A tyrosine, set among small helical residues and near an exposed patch of leucines, marked the binding site on this target, an Hpt domain-containing protein from Actinomycetota. The binder was a nanobody (VHH). All structures and binding effects here were model predictions, and experiments might show something different.

Target sequence: MGDDDGSARSEDRPVAYVDRTLEALIPRFLERRLADTATIETLVSQGDFDTIQSMAHSIKGSGGGYGFDPITVIGSQIEDAAKAADGSAVIVSARKMRAYIEVVEVVFVDE

Starting nanobody: QVQLQESGGGLVQAGGSLRLSCAASGNVSSLRVTGWYRQAPGKEREFVAAILRGGYIDYADSVKGRFTISRDNAKNTVYLQMNSLKPEDTAVYYCASDSGRYWGQGTQVTVSS

Structure prediction before any mutation:
């Protein structure tokens, strides 16, 4: 049985390298993206894919603005799924974003 | 080596509007984020709005829908259009760049009821 200690799981965390000039904004940015996942799941249950599409477009832009490539990718996935009115695909992608935010390690870089 | 200068503050009645300006000078091409913060007497400074170099705009919930941030790159100036002002918007408003590496001196906004 291989070692299943916490250090292996800790070292597998996704890392975001973020410009230090954005440091003060990052906690708020991530908290809002996390809240977005809950809102999107609620909107799926209401069948409101137009609002989901609009939110996903904004999430995609925010990922680009703050330099979080996985958030940009997941935002695009949510947007595409919402355009197709595919509620299960929206849920899968929203949960991917939640899981990423819950484990991402942010490393601030200069330059 | 960046200087930020706010202008546009003043006294206004509730429901009114003001437009703040933040002019940047010096090595402005290196700035990645420019935004507005405010501090009311006895309170901690709080985030209001920011515009990032790539054009992404972020607002505090308390001002979303009422305030609009914009940038004129030719003038190296960031604006904060404040509409539907409330007495709780009364504060010193500060322009800041790059997570507080550069700050302006502040401009007073007072909203009377």
């Amino acid at each position: 049985m291989g070692d299943d200690d916490g250090s292996a799981r800790s070292e597998d965390r996704p890392v975001a390298y973020v410009d230090r000039t954005l440091e003060a904004l990052i906690p708020r940015f991530l908290e809002r993206r996390l809240a977005d996942t809950a809102t999107i799941e609620t909107l799926v249950s209401q069948g409101d894919f137009d609002t989901i599409q609009s939110m996903a477009h904004s999430i995609k832009g925010s990922g680009g603005g703050y330099g979080f490539d996985p958030i940009t990718v997941i935002g695009s996935q949510i947007e595409d799924a919402a355009k197709a009115a595919d509620g299960s695909a929206v849920i899968v992608s929203a949960r991917k974003m939640r899981a990423y935010i819950e484990v991402v390690e942010v490393v601030f870089v200069d330059e | 080596q960046v200087q930020l200068q706010e202008s546009g503050g003043g006294l206004v009645q509730a429901g009114g509007s003001l437009r703040l300006s933040c002019a940047a000078s010096g090595n402005v091409s290196s700035l990645r984020v420019t935004g507005w913060y405010r501090q009311a007497p006895g309170k901690e400074r709080e985030f209001v709005a920011a515009i990032l170099r790539g054009g992404y705009i972020d607002y505090a919930d308390s001002v979303k829908g009422r305030f609009t941030i914009s940038r004129d790159n030719a003038k190296n100036t960031v604006y904060l259009q404040m509409n539907s002002l409330k007495p709780e918007d009364t504060a010193v408003y500060y322009c800041a760049s790059d997570s507080g590496r550069y700050w302006g001196q502040g401009t007073q906004v007072t909203v009377s009821s």

Numbering is sequential along each chain and follows no antibody scheme. At the start, the binder's CDR2 covered that tyrosine, target Y66, and reached target R28. CDR1 and CDR3 met the target stretch from D19 to A24, while framework F47 rested against target L25 and R28. Each variant was built on the incumbent, the best design up to that point, and compared with it.

## Variant 1: R32→K

With R32→K in CDR1, the binder was predicted to outperform the starting design. The binder's arginine had formed a salt bridge with target D19 and leaned on T21, and lysine did the same with a smaller charged group. The contacts did not explain the gain. This variant became the incumbent.

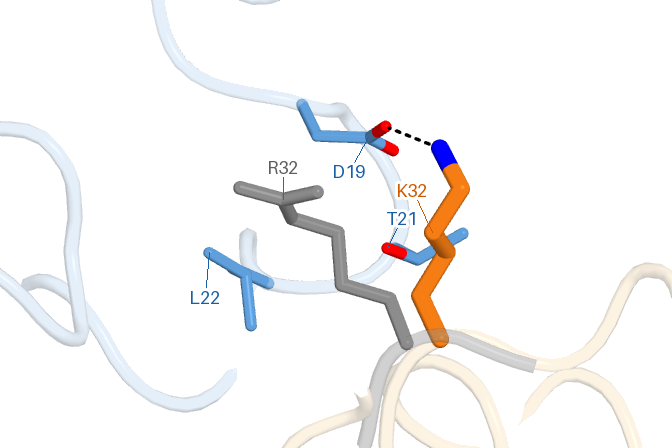
Binder R32→K beside target D19, T21 and L22, with the old side chain in gray, the new one in orange and target residues in blue. Here and below, any dashes link polar atoms that lie close in one sampled model; the text follows the consensus of the predictions, so the two can differ.

## Variant 2: V33→F

Once V33→F was introduced in CDR1, the modelled interaction weakened. Phenylalanine kept valine's contacts with target T21 and L22 and also reached L25. However, binder Y59 lost its backbone hydrogen bond to target R32, and the contacts of binder S99 shifted, suggesting that the ring fitted only by nudging the rest of the interface. Valine stayed.

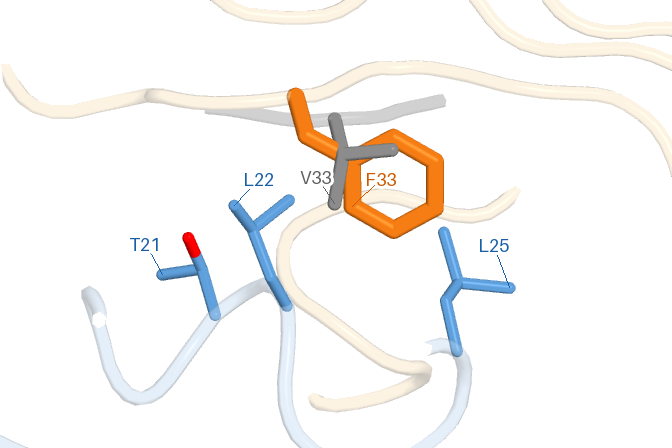
Binder V33→F with target T21, L22 and L25.

## Variant 3: S99→R

S99→R in CDR3 was expected to weaken binding greatly. Serine had hydrogen-bonded to the backbone of target T21, E23 and A24, near the start of a helix. The arginine variant could not be placed reliably and was dropped. A long side chain probably had no room so close to the target backbone.

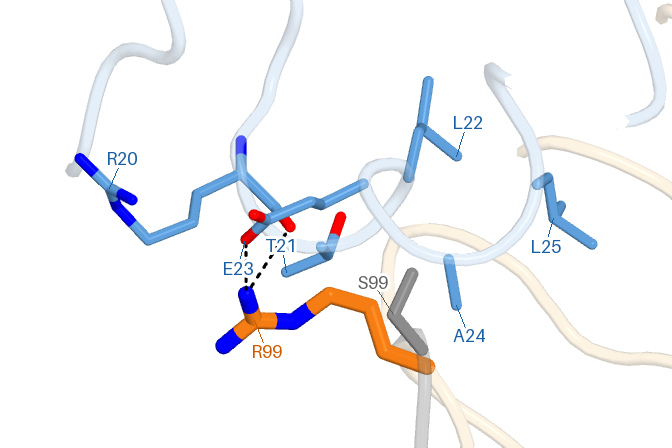
Binder S99→R along target residues R20 to L25.

## Variant 4: D98→E

With D98→E in CDR3, the binder roughly matched the incumbent in predicted binding. Either acid rested against target T21, so the extra methylene preserved the charge and found no new partner. Aspartate was retained.

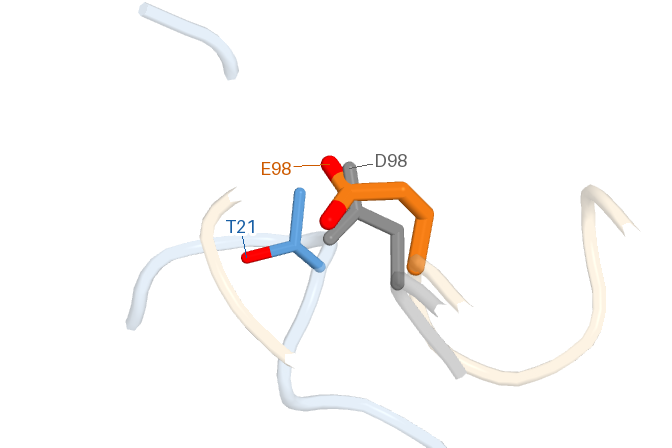
Binder D98→E next to target T21.

## Variant 5: L52→M

Once L52→M entered CDR2, the computed interaction weakened sharply. Leucine had lain against target L22 and G65, whereas methionine left the binder without a dependable binding mode. Both are hydrophobic, so leucine's particular branched shape may have mattered. The swap was discarded.

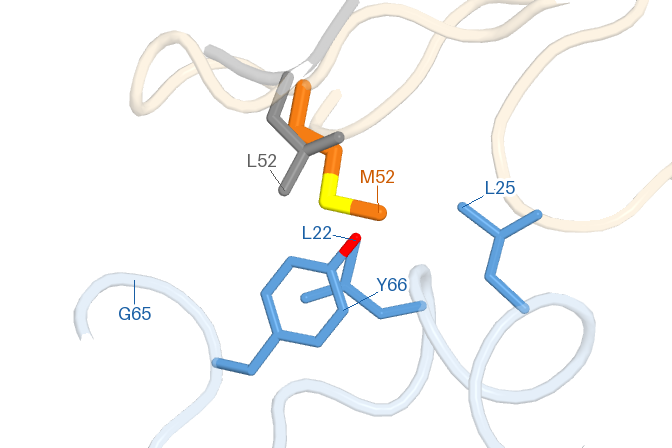
Binder L52→M among target L22, L25, G65 and Y66.

## Variant 6: L52→R and D58→N

L52→R and D58→N, both in CDR2, were together expected to weaken binding severely. Binder L52 had covered target L22 and G65, while D58 had formed salt bridges with target R28 and R32 and a hydrogen bond to Y66. No convincing complex emerged. Putting a charge on a hydrophobic surface or removing the arginines' partner could each have been responsible, and neither swap was kept.

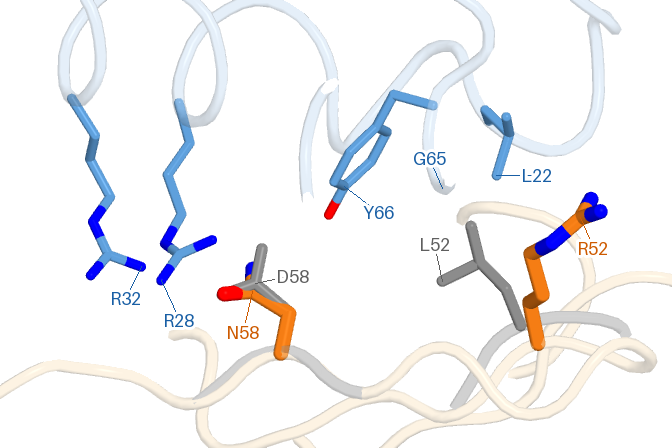
Binder L52→R and D58→N, laid onto the earlier design's pose, with target L22, R28, R32, G65 and Y66.

## Variant 7: V33→I

With V33→I in CDR1, the binder was predicted to fall far short of the incumbent. Valine had fitted against target T21 and L22, and one added carbon left the binder's placement uncertain. Alongside the phenylalanine result, this suggested limited room, although size alone did not explain why isoleucine cost more. Valine again stayed.

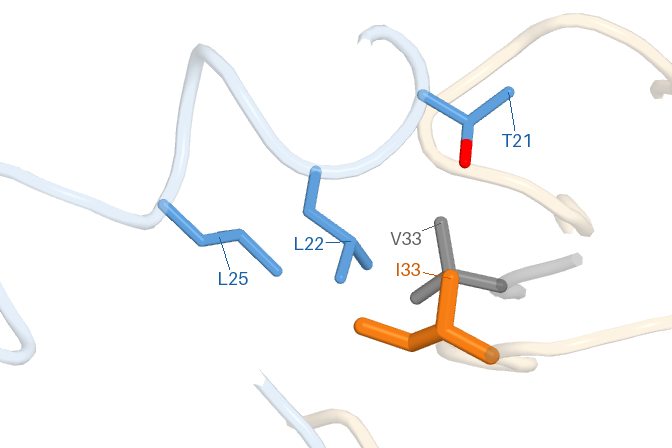
Binder V33→I facing target T21, L22 and L25.

## Variant 8: G100→N

Once G100→N was made in CDR3, the predicted interaction strengthened. Glycine had had no consistent partner, and asparagine only grazed target A24. Its neighbour S99 shifted its packing from target A24 to T21 and gave up side-chain hydrogen bonds to the backbone of T21 and E23. These contacts offered no clear explanation, though replacing glycine may have steadied the loop. N100 joined K32 in the incumbent.

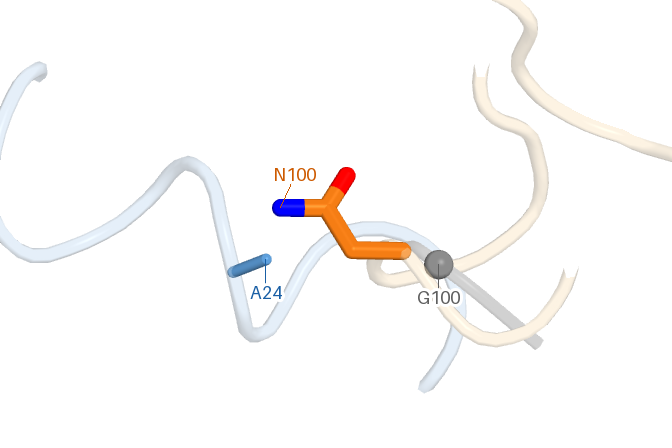
Binder G100→N near target A24.

## Variant 9: Y56→S

Y56→S in CDR2 was expected to weaken binding substantially. The binder's tyrosine had spread across target G61, S62, G65 and Y66, where the glycines leave a flat helix face suited to a ring. Serine merely brushed G61 and S62, and binder D58 lost its hydrogen bond to target Y66. New bonds from binder S99 to the target backbone apparently did not compensate, and tyrosine was kept.

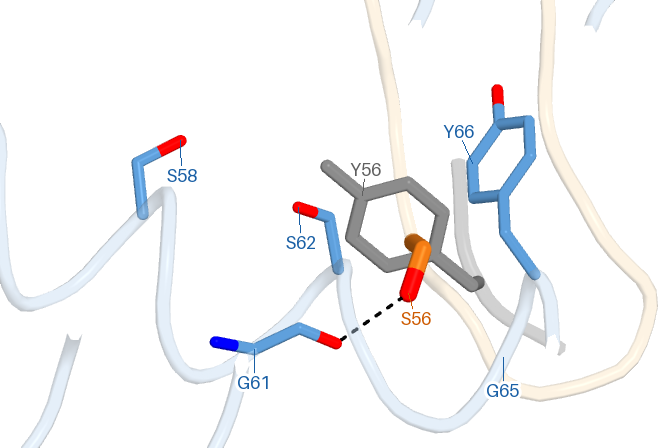
Binder Y56→S over target S58, G61, S62, G65 and Y66.

## Variant 10: D58→W

With D58→W in CDR2, the modelled binder underperformed the incumbent by a wide margin. Aspartate had paired with target R28 and hydrogen-bonded to Y66. Tryptophan brought bulk and no negative charge, probably a poor match for that polar spot. The variant had no trustworthy orientation on the target and was set aside.

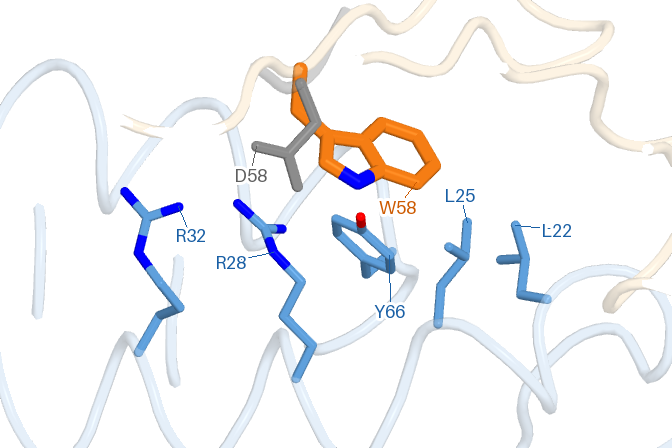
Binder D58→W, superimposed on the earlier design's pose, with target L22, L25, R28, R32 and Y66.

## Variant 11: S99→V

Once S99→V was introduced in CDR3, the computed interaction became much weaker. Serine had nestled against target T21, bonding to it backbone to backbone, and had hydrogen-bonded to the backbone of A24. Valine, branched and lacking a hydroxyl, gave no reliable complex. As with arginine, the result suggested a need for a small polar residue, and serine remained.

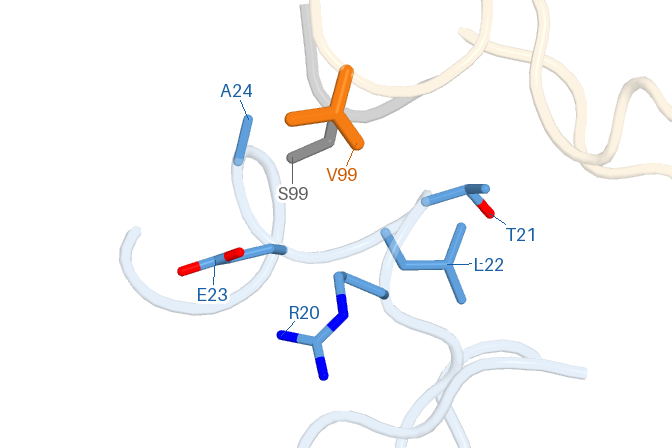
Binder S99→V alongside target residues R20 to A24.

## Variant 12: A50→K and Y59→L

A50→K and Y59→L in CDR2 were expected to reduce binding steeply. Binder A50 had only skimmed target L25, and Y59 had reached target R28 and R32 through backbone hydrogen bonds. The variant's position on the target was unresolved. Lysine may have crowded a hydrophobic spot, but its effect could not be separated from leucine's. Both were dropped.

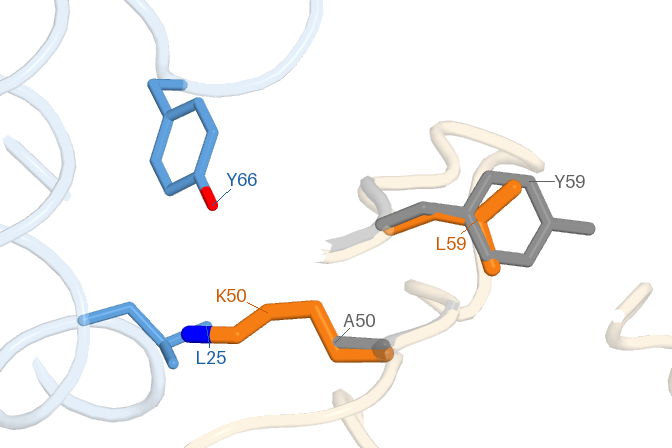
Binder A50→K and Y59→L, overlaid on the earlier design's pose, with target L25 and Y66.

## Variant 13: L52→I and Y56→M

With L52→I and Y56→M in CDR2, the binder was predicted to trail far behind the incumbent. Isoleucine kept leucine's contacts with target L22 and Y66 and, along with binder A50, picked up L25. Methionine held target S62 and Y66 but left G61 and G65 uncovered. Hydrogen bonds from binder D58 to target Y66 and from binder Y59 to target R32 also disappeared. The added packing seemingly could not offset these losses, and neither swap advanced.

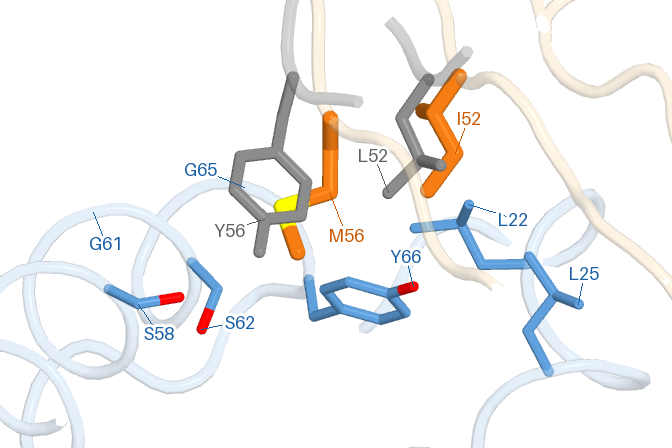
Binder L52→I and Y56→M with target L22, L25, G61, S62, G65 and Y66.

## Variant 14: L52→T

Once L52→T was placed in CDR2, the modelled interaction weakened drastically. Leucine had spanned target L22 and Y66, a gap that the shorter, more polar threonine probably could not fill. No well-defined complex resulted, and leucine stayed.

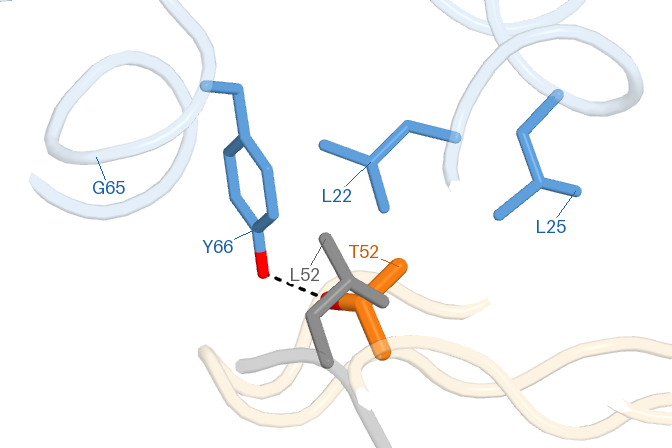
Binder L52→T near target L22, L25, G65 and Y66.

## Variant 15: I57→T and Y59→F

I57→T and Y59→F in CDR2 were together expected to improve binding. Position 57 had no lasting target contact before or after, and F59 kept the backbone hydrogen bonds to target R28 and R32. Binder D58 gained packing against target Y66, while binder K32 let go of target D19 and T21, and binder D98 eased off T21. The benefit may have been indirect, through the shape of the loop around D58, and neither swap could be credited alone. Both entered the incumbent.

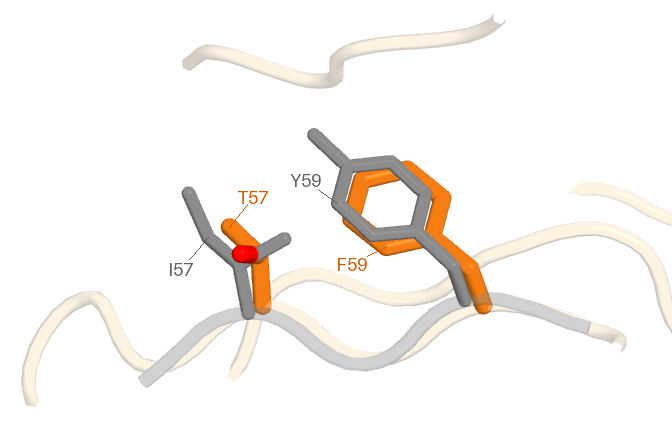
Binder I57→T and Y59→F, with no target residue close enough to be drawn.

## Variant 16: L52→F and R53→Q

With L52→F and R53→Q in CDR2, predicted binding fell well below the incumbent's. Phenylalanine added target G65 to leucine's contacts with L22 and Y66. Glutamine lost the salt bridge to target D19 and the hydrogen bond to T21 that binder R53 had made. Binder K32 and D98 regained their earlier contacts, while D58 stopped packing against target Y66. Either the larger ring or the lost charge could have accounted for the large drop, and both swaps were rejected.

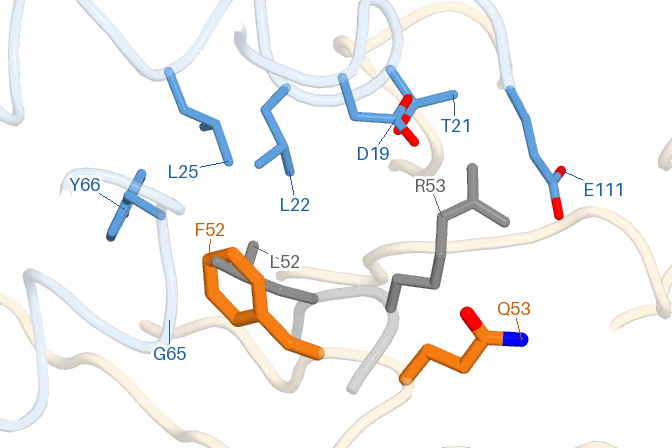
Binder L52→F and R53→Q with target residues including D19, T21, L22, G65 and Y66.

## Variant 17: F59→E

Once F59→E was introduced in CDR2, the computed interaction weakened greatly. The backbone hydrogen bond to target R28 survived, but the one to R32 did not. Binder D58 also lost its packing against target Y66, although L52 gained target G65. Glutamate formed no salt bridge with the arginines, and the ring it replaced may have helped position the binder's backbone. Phenylalanine was retained.

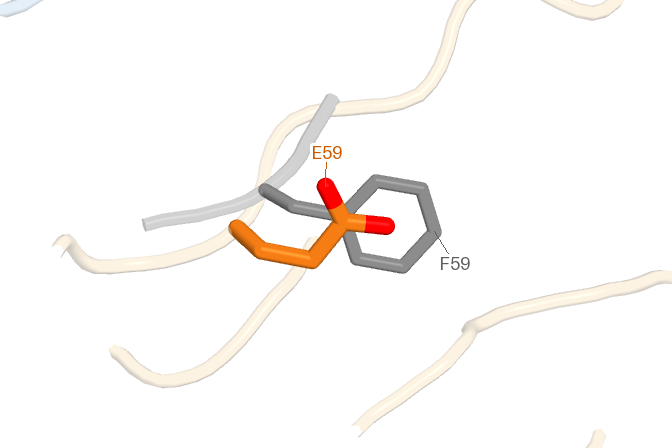
Binder F59→E, with no target residue near enough to appear.

## Variant 18: D58→F and D98→H

D58→F in CDR2 and D98→H in CDR3 were expected to weaken binding severely. Binder D58 had engaged target R28, R32 and Y66, whereas D98 had scarcely reached T21. The variant found no credible fit and was not kept. Loss of the acid at 58 seemed the likelier cause, given the tryptophan result, but neither swap was tested alone.

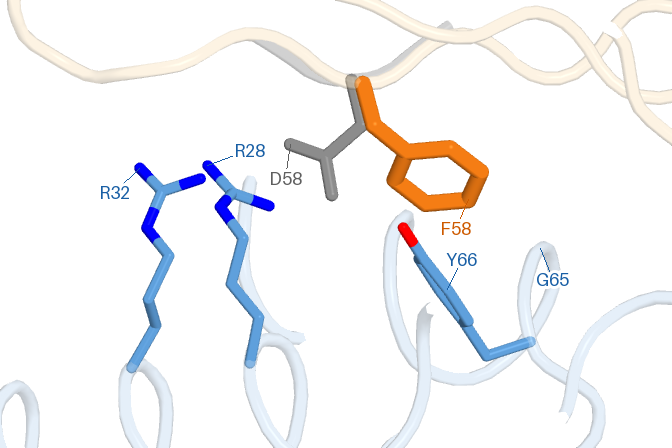
Binder D58→F, laid onto the earlier design's pose, with target R28, R32, G65 and Y66.

## The resulting design

The best design was variant 15, carrying R32→K, I57→T, Y59→F and G100→N. It was predicted to bind far better than the starting nanobody, with moderate confidence in the modelled interface.

Final sequence: QVQLQESGGGLVQAGGSLRLSCAASGNVSSLKVTGWYRQAPGKEREFVAAILRGGYTDFADSVKGRFTISRDNAKNTVYLQMNSLKPEDTAVYYCASDSNRYWGQGTQVTVSS

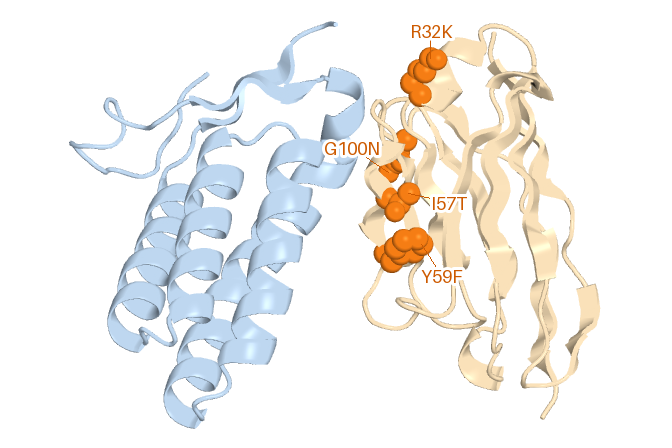
The whole final complex, with the target in pale blue, the binder in pale orange and side chains that differ from the start as orange spheres.

## What this target wanted

The predictions favored an interface centred on the binder's CDR2: leucine at 52 between target L22 and Y66, tyrosine at 56 across the flat face at target G61 and G65, and aspartate at 58 facing target R28, R32 and Y66. Near target T21, they favored a compact valine at 33 and a serine at 99 able to bond to the target backbone. Binder R53 paired with target D19, though it was never changed alone. Framework F47 against target L25 and R28, and D61 paired with target R32, went untested, as did binder K64, whose positive charge lay close to that same arginine.

The predicted gains came from modest swaps around this core: lysine at 32, asparagine at 100, and threonine at 57 together with phenylalanine at 59. The predictions argued against enlarging binder residues 33 or 99, replacing the leucine at 52, removing the acid at 58, or giving up the rings at 56 and 59. Extra hydrophobic contact did not improve modelled binding where the polar contacts of CDR2 were lost along the way.